Side-chain changes in a nanobody against a putative modified peptide from the Telluria group

Target sequence: MTTQPTDSLDTLLDYLASDEAFRERMLGDPVGALGSIGITLDPAQVPAVRSLPSKESIAADRDAIKQKLGGTVGMLPFFLSGKL

Starting nanobody (VHH): QVQLVESGGGLVQAGDSLRLSCAASGRTSGPIFMGWFRQALGKEREFVAVINLGIGRRYYTDSVKGRFTISRDNAKNTVYLQMNSLKPEDTAVYYCARQAPYYYGGYNNVGGYGYWGQGTQVTVSS

Folding the sequences together gives this model.
């Protein structure tokens, strides 16, 4: 099942800004975590070293992060590697 | 475990307002979305509105934007749906829903919600 990219990005950023268990899952199993909210990430694109902005950073910079992710999954590997 | 009890439904005329309440009891740790879905006769249950209980962001299905407002009272563990300018197509059973632990899904996806109330009927006559 797939929703519009903006709906899925909003779900993702809400969880990352507010839910520590989801943040841990994103770091340990990003394909599974993203899949649960309707985002498909190619396992081959998962960076070996992963990080996330703080909850506070995501809340403060939400619109900029959402724009850089562009409503597509193509920028997610950069986001997970800390290079976004 | 969480129990959800809805109230506030009824029979009204087009253009009227109603306010639904959903009181949650029990432990409320875990994932953060709580809100309302509805099911019209012969149709599947559909997303209406949810609120992120942690950061307060609100999401609405397009057909209710500008007419419905979701809100919360965290001290009472209660969410509300203020429904203004009601239309006959809003007629449905309205269900309160809350995510359960480990039920991560899209905010508007029925399958992401593990706790449901009994439903309250809203009927809007022309």
């Amino acid at each position: 099942m797939t929703t519009q990219p903006t709906d899925s990005l909003d779900t993702l950023l809400d969880y990352l800004a507010s839910d520590e268990a989801f943040r841990e899952r994103m770091l340990g199993d990003p394909v599974g975590a993203l899949g649960s909210i309707g985002i498909t990430l190619d396992p081959a694109q998962v960076p070996a070293v992963r990080s996330l902005p703080s909850k506070e950073s995501i809340a403060a910079d939400r619109d900029a992060i959402k724009q850089k992710l562009g409503g597509t999954v193509g920028m997610l590997p950069f986001f997970l590697s800390g290079k976004l | 475990q969480v129990q959800l009890v809805e109230s506030g439904g009824g029979l009204v005329q087009a253009g009227d307002s109603l306010r639904l309440s959903c009181a949650a009891s029990g432990r409320t740790s875990g994932p953060i979305f709580m809100g309302w879905f509805r099911q019209a006769l012969g149709k599947e249950r559909e997303f209406v509105a949810v609120i992120n209980l942690g950061i307060g962001r609100r999401y609405y299905t397009d057909s209710v934007k500008g007419r419905f407002t979701i809100s919360r009272d965290n001290a009472k563990n209660t969410v509300y749906l203020q429904m203004n300018s009601l239309k006959p197509e809003d007629t449905a059973v309205y269900y309160c829903a809350r995510q359960a632990p480990y039920y991560y899904g899209g905010y508007n996806n029925v399958g992401g919600y593990g706790y449901w109330g009994q439903g309250t009927q809203v009927t809007v006559s022309s």

The site on the target is mostly helical and rich in aspartate. In the starting design, nanobody CDR1 lies against target Asp14 and Tyr15. CDR2 gathers around Asp14 and reaches Asp10 and Arg62, while CDR3 spans the target surface from Asp7 and Thr11 to Asp19 and Phe22. Residues are numbered sequentially along each chain, without an antibody numbering scheme.

All structures and changes in binding described here are computed, not measured. Each change is made in the nanobody and compared with the baseline, the best design up to that point.

Design 1. Changing isoleucine 55 to asparagine and asparagine 109 to serine gives much weaker predicted binding than the baseline. Ile55 in CDR2 only grazes target Asp14, Ala17 and Ser18, and Asn109 in CDR3 has no stable contact. The variant cannot be placed reliably on the target. Losing a small hydrophobic cover may matter, but such light contacts hardly explain so large a loss, and the two changes are not separated.

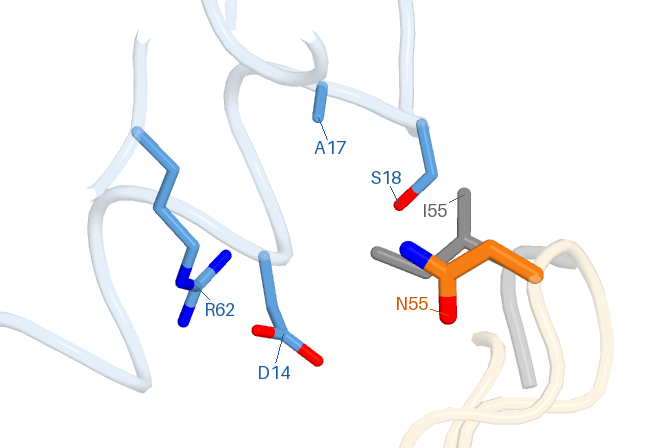
Isoleucine 55 to asparagine, overlaid on the baseline pose near target Asp14, Ala17 and Ser18, with the old side chain gray, the new one orange and target residues blue. These views use one predicted model apiece and draw its polar contacts as dashes; some don't hold up in repeat predictions, and the text doesn't count them.

Design 2. Introduced into the baseline, asparagine 52 to arginine produces a large predicted loss in binding. Asn52 in CDR2 hydrogen bonds to target Asp14, and with arginine no dependable binding mode emerges. Although its charge complements aspartate, arginine is probably too long for a position served by a short amide.

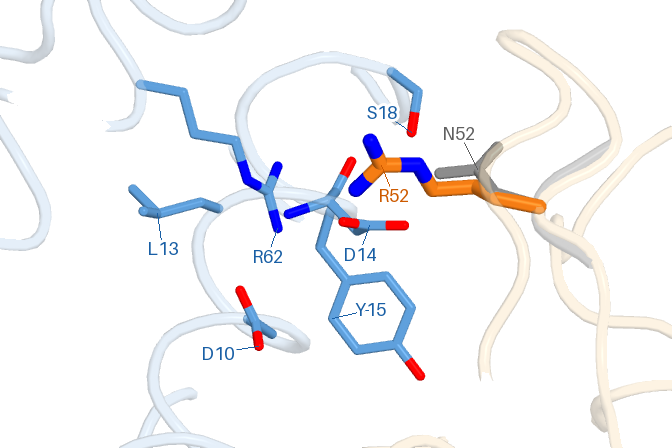
Asparagine 52 to arginine, overlaid on the baseline pose near target Asp10, Asp14 and Ser18.

Design 3. The next change is arginine 57 to tyrosine, and predicted binding worsens. Arg57 in CDR2 forms a salt bridge with target Asp14 and rests against target Arg62 despite their like charges. The variant's position on the target is uncertain. Tyrosine removes both the repulsion and the salt bridge, so the result suggests that the bridge counts for more.

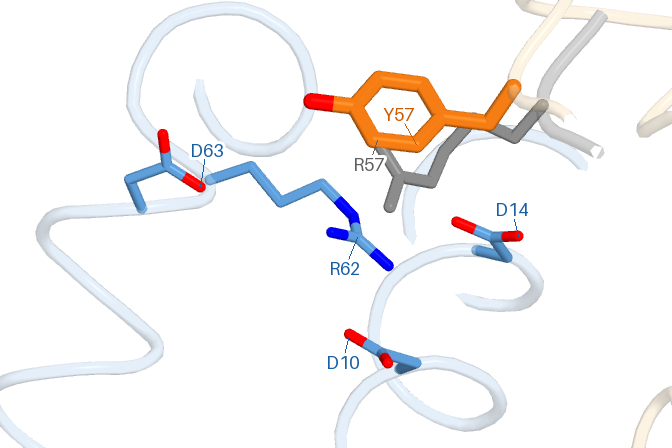
Arginine 57 to tyrosine, with target Asp10, Asp14 and Arg62.

Design 4. With tyrosine 59 to glycine, predicted binding comes out weaker than for the baseline. Tyr59 in CDR2 lies against target Asp10 and Asp14 and hydrogen bonds to Asp14 and Arg62, whereas glycine keeps no lasting contact. Nanobody Arg57 gains packing against both aspartates, but Asn52 loses its hydrogen bond to target Asp14. The tyrosine appears both to bind directly and to support the neighboring polar network.

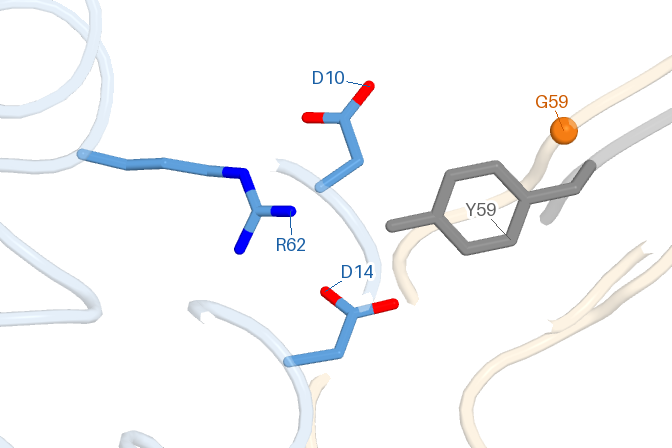
Tyrosine 59 to glycine, with target Asp10, Asp14 and Arg62.

Design 5. The arginine 57 to tryptophan variant is predicted to be strongly detrimental. Tryptophan cannot reproduce the salt bridge to target Asp14, and the complex has no well-defined arrangement. Both aromatic replacements at this position fare poorly, which points to a need for positive charge or a slender, flexible side chain.

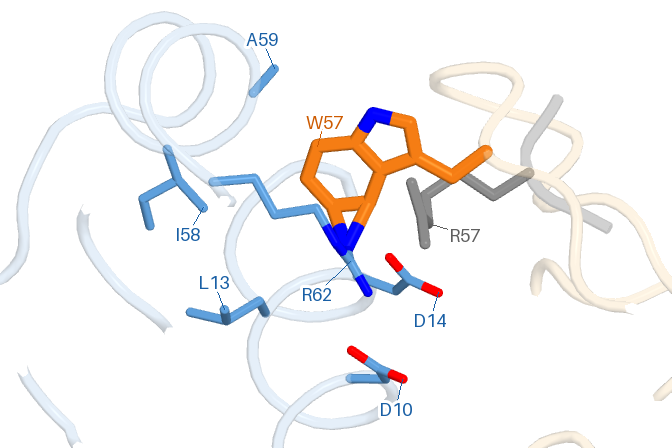
Arginine 57 to tryptophan, with target Asp10, Leu13, Asp14 and Arg62.

Design 6. Phenylalanine 33 to tryptophan, together with tyrosine 104 to isoleucine, ranks far below the baseline in predicted binding. Phe33 in CDR1 sits against target Asp14 and Tyr15. Tyr104 in CDR3 contacts target Tyr15, Asp19 and Phe22 and hydrogen bonds to Asp19. The variant has no trustworthy placement. Tryptophan may crowd the first site, while isoleucine lacks the ring and hydroxyl used at the second; either could be responsible.

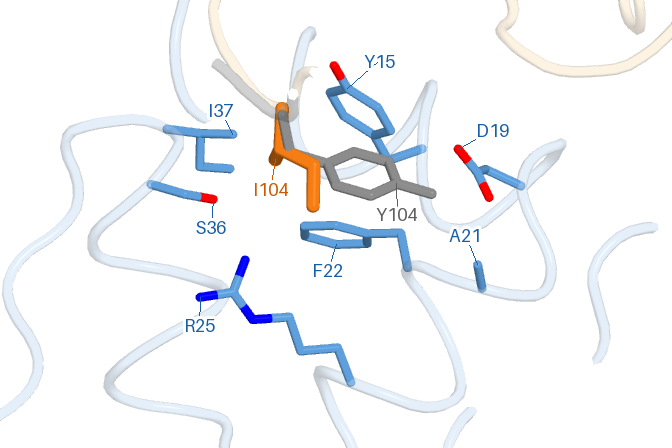
Tyrosine 104 to isoleucine, with target Tyr15, Asp19 and Phe22.

Design 7. Introducing isoleucine 32 to serine and tyrosine 104 to serine produces a large loss in computed binding. Ile32 in CDR1 touches target Asp14 and Tyr15, so both changes strip nonpolar surface from around Tyr15, and the model finds no convincing complex. Serine 104 retains a hydroxyl but probably lacks the reach to use it as tyrosine does. Neither change is isolated.

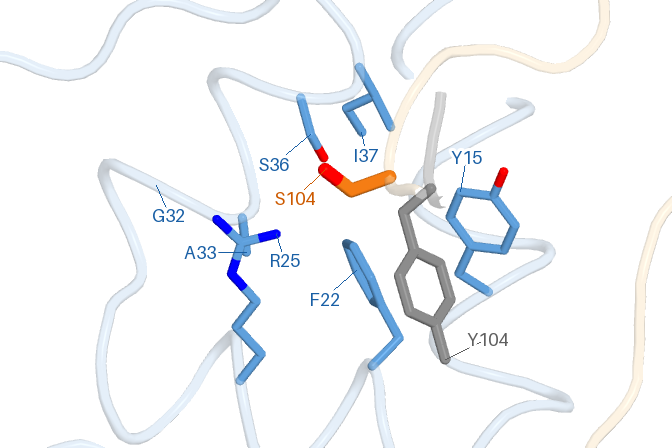
Tyrosine 104 to serine, overlaid on the baseline pose near target Tyr15, Phe22 and Ile37.

Design 8. For tyrosine 107 to asparagine, predicted binding worsens. Tyr107 in CDR3 lies over target Asp7 and Thr11, hydrogen bonds to Asp7, and makes a backbone hydrogen bond with Thr11. The variant's binding geometry remains unresolved. Asparagine can still donate hydrogen bonds, so the missing ring is a plausible cause.

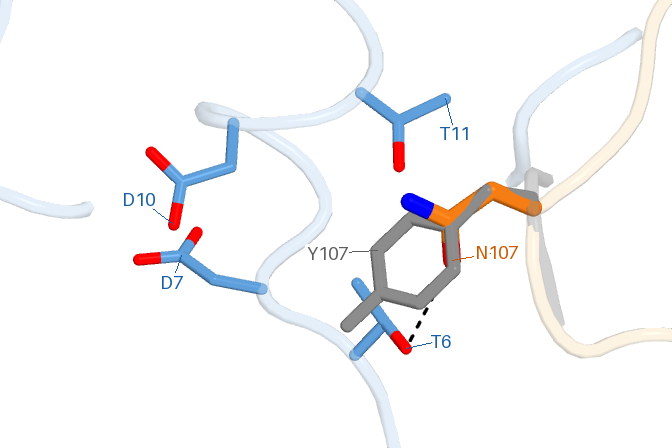
Tyrosine 107 to asparagine, with target Asp7, Asp10 and Thr11.

Design 9. With asparagine 109 to valine, predicted binding comes out stronger than for the baseline. Asn109 has no persistent contact, and valine merely brushes target Met1. The contacts do not account for the gain, although a beta-branched residue might steady CDR3. This design becomes the baseline.

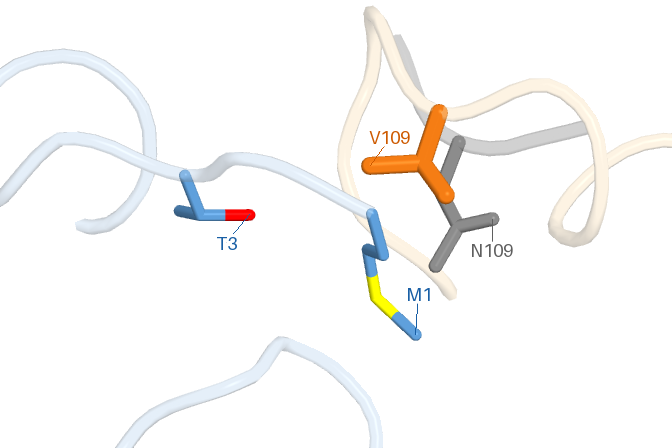
Asparagine 109 to valine, with target Met1 and Thr3.

Design 10. The variant combining tyrosine 107 to proline and asparagine 108 to serine is computed to be strongly detrimental. Both original CDR3 residues hydrogen bond to target Asp7. Proline instead contacts target Thr6 and Thr11, without the backbone hydrogen bond, and serine makes only glancing contact with target Pro5. In CDR2, the bonds from Asn52 to target Asp14 and from Tyr59 to target Arg62 disappear. New contacts, including a salt bridge from Arg57 to target Asp10, suggest a shifted interface that does not repay these losses.

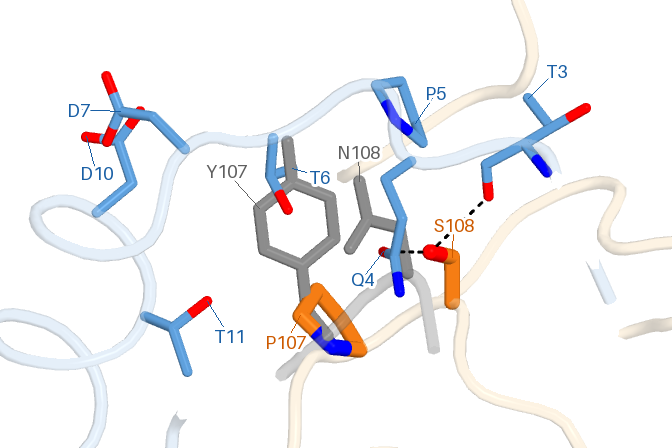
Tyrosine 107 to proline and asparagine 108 to serine, with target Pro5, Thr6, Asp7 and Thr11.

Design 11. Changing glutamine 99 to phenylalanine puts predicted binding far below the baseline. Gln99 in CDR3 hydrogen bonds to target Tyr15, and the variant cannot be positioned with confidence. Phenylalanine has no polar group to replace that bond, and its bulk may also obstruct the target's ring.

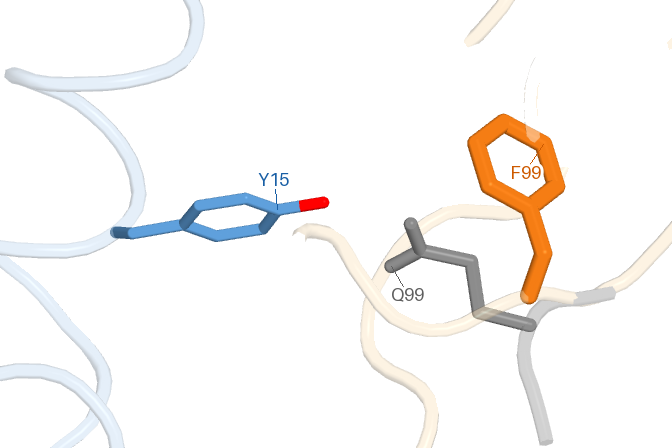
Glutamine 99 to phenylalanine, overlaid on the baseline pose near target Tyr15.

Design 12. Introduced together, glycine 106 to leucine and tyrosine 107 to phenylalanine produce a predicted gain in binding. Gly106 in CDR3 only skims target Thr11 and Ile37, whereas leucine fits against Asp7, Ser8 and Ile37. Phe107 gives up the hydrogen bond to target Asp7 but keeps its packing there and the backbone bond with Thr11. Nanobody Asn52 also gains a hydrogen bond to target Ser18. The added leucine surface is a plausible source of the gain, though neither change is tested alone. Both are carried into the new baseline.

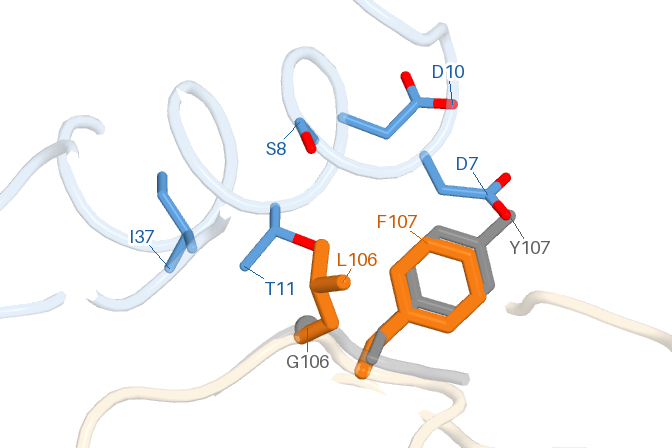
Glycine 106 to leucine and tyrosine 107 to phenylalanine, with target Asp7, Ser8, Thr11 and Ile37.

Design 13. The change here is tyrosine 102 to histidine, and predicted binding holds at about the baseline level. Neither side chain at this CDR3 position engages the target consistently. The bond from nanobody Asn52 to target Ser18 is lost at little apparent cost, suggesting that it is secondary. The baseline keeps Tyr102.

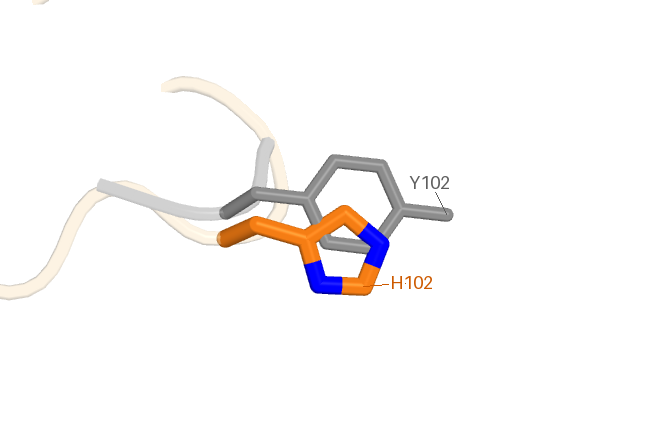
Tyrosine 102 to histidine, with no target residue close enough to be drawn.

Design 14. With glutamine 99 to alanine and asparagine 108 to arginine, predicted binding comes out much weaker than for the baseline. Alanine loses the hydrogen bond to target Tyr15, while Arg108 turns a hydrogen bond with target Asp7 into a salt bridge and close packing. Nanobody Asn52, Ile55 and Tyr104 also lose contacts with target Ser18, Asp14 and Ser36, respectively. The outcome fits the need for Gln99 suggested by design 11, but arginine may share the blame.

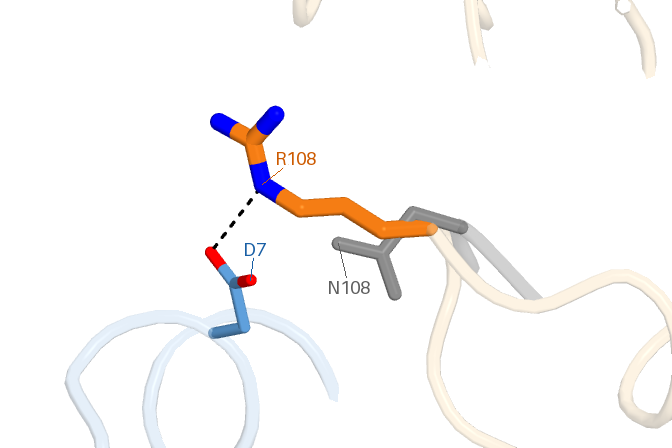
Asparagine 108 to arginine, with target Asp7.

Design 15. The variant with glycine 105 to threonine and phenylalanine 107 to aspartate is predicted to be highly detrimental. Gly105 in CDR3 makes a backbone hydrogen bond with target Tyr15, and Phe107 covers target Asp7. No reliable complex is obtained. Threonine may hinder the close backbone approach, and aspartate trades a ring for a negative charge beside an acidic residue. Their separate effects are unknown.

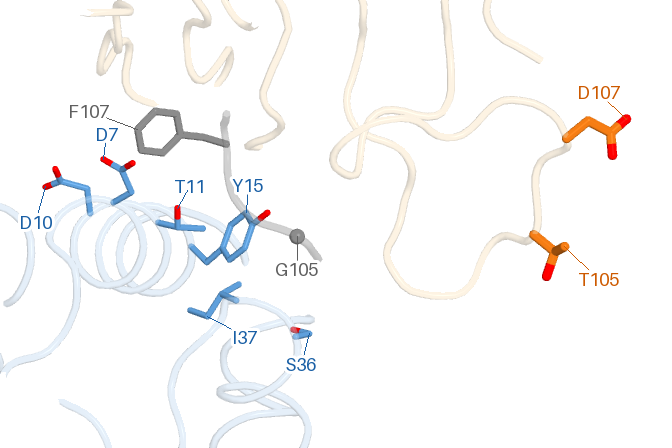
Glycine 105 to threonine and phenylalanine 107 to aspartate, overlaid on the baseline pose near target Asp7, Thr11 and Tyr15.

Design 16. Isoleucine 32 to proline ranks above the baseline in predicted binding. Isoleucine touches target Asp14 and Tyr15, while proline retains only the Tyr15 contact. Added contact therefore does not explain the gain; proline may instead hold CDR1 in a suitable shape while keeping a nonpolar face toward the ring. This design becomes the baseline.

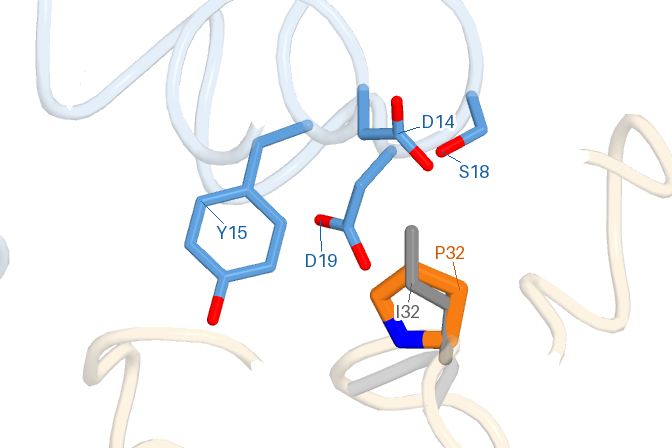
Isoleucine 32 to proline, with target Asp14, Tyr15 and Ser18.

Design 17. Introducing proline 31 to leucine and phenylalanine 33 to tryptophan produces a large predicted loss in binding. Pro31 in CDR1 lightly touches target Tyr15 and Asp19, and leucine maintains neither contact. Trp33 still meets target Asp14, but both it and Pro32 lose their packing against target Tyr15, and nanobody Asn52 loses its hold on Asp14. CDR1 appears to be displaced. Tryptophan 33 also features in design 6, but is never tested alone.

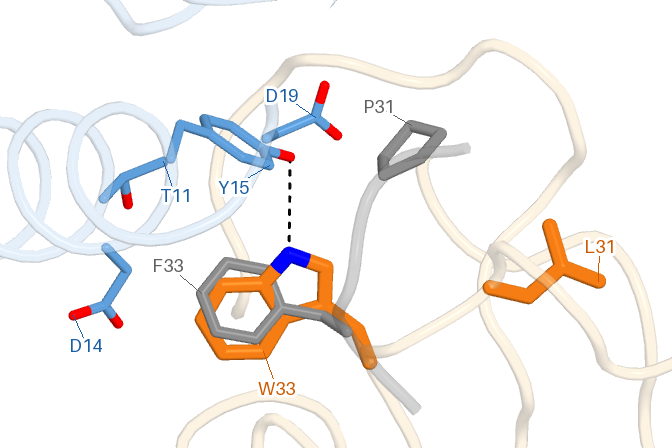
Proline 31 to leucine and phenylalanine 33 to tryptophan, with target Asp14, Tyr15 and Asp19.

The best design overall is design 16, which carries Pro32, Leu106, Phe107 and Val109. Its interface is modelled with confidence, and its predicted binding is far stronger than that of the starting nanobody.

Final sequence: QVQLVESGGGLVQAGDSLRLSCAASGRTSGPPFMGWFRQALGKEREFVAVINLGIGRRYYTDSVKGRFTISRDNAKNTVYLQMNSLKPEDTAVYYCARQAPYYYGLFNVVGGYGYWGQGTQVTVSS

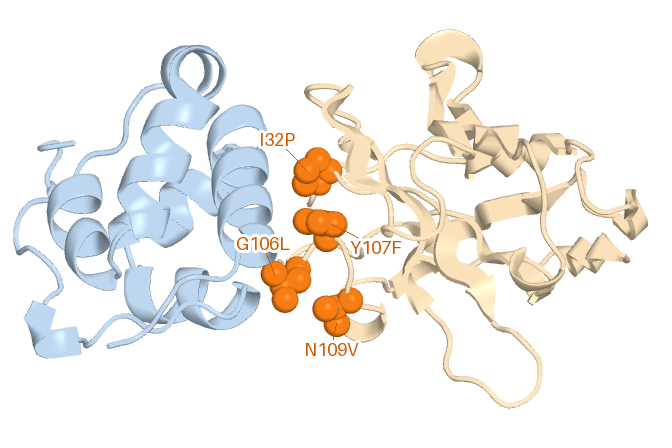
The whole final complex, with the target pale blue, the nanobody pale orange and side chains that differ from the start shown as orange spheres.

The predictions favor a binder centered on target Asp14 and Tyr15. Asp14 is best served by a short amide at nanobody position 52, a positive arginine at 57 and a tyrosine at 59, with Ile55 packed alongside. For Tyr15, they favor a hydrogen-bonding glutamine at 99 and retaining the surrounding Pro32, Phe33, Tyr104 and Gly105, although the last three are tested only in paired changes.

Toward the target's N-terminus, the predictions favor leucine at nanobody position 106 against target Ser8 and Ile37, an aromatic ring at 107 over Asp7 and Thr11, and Asn108 bonding to Asp7. The hydroxyl at 107 appears dispensable. Proline at 32 and valine at 109 help for reasons the contacts leave open, and position 102 tolerates histidine. The changes to avoid are bulky replacements at 52, 57 and 99 and removal of the rings at 59, 107 and probably 104. Although the site is acidic, neither design that adds an arginine improves predicted binding.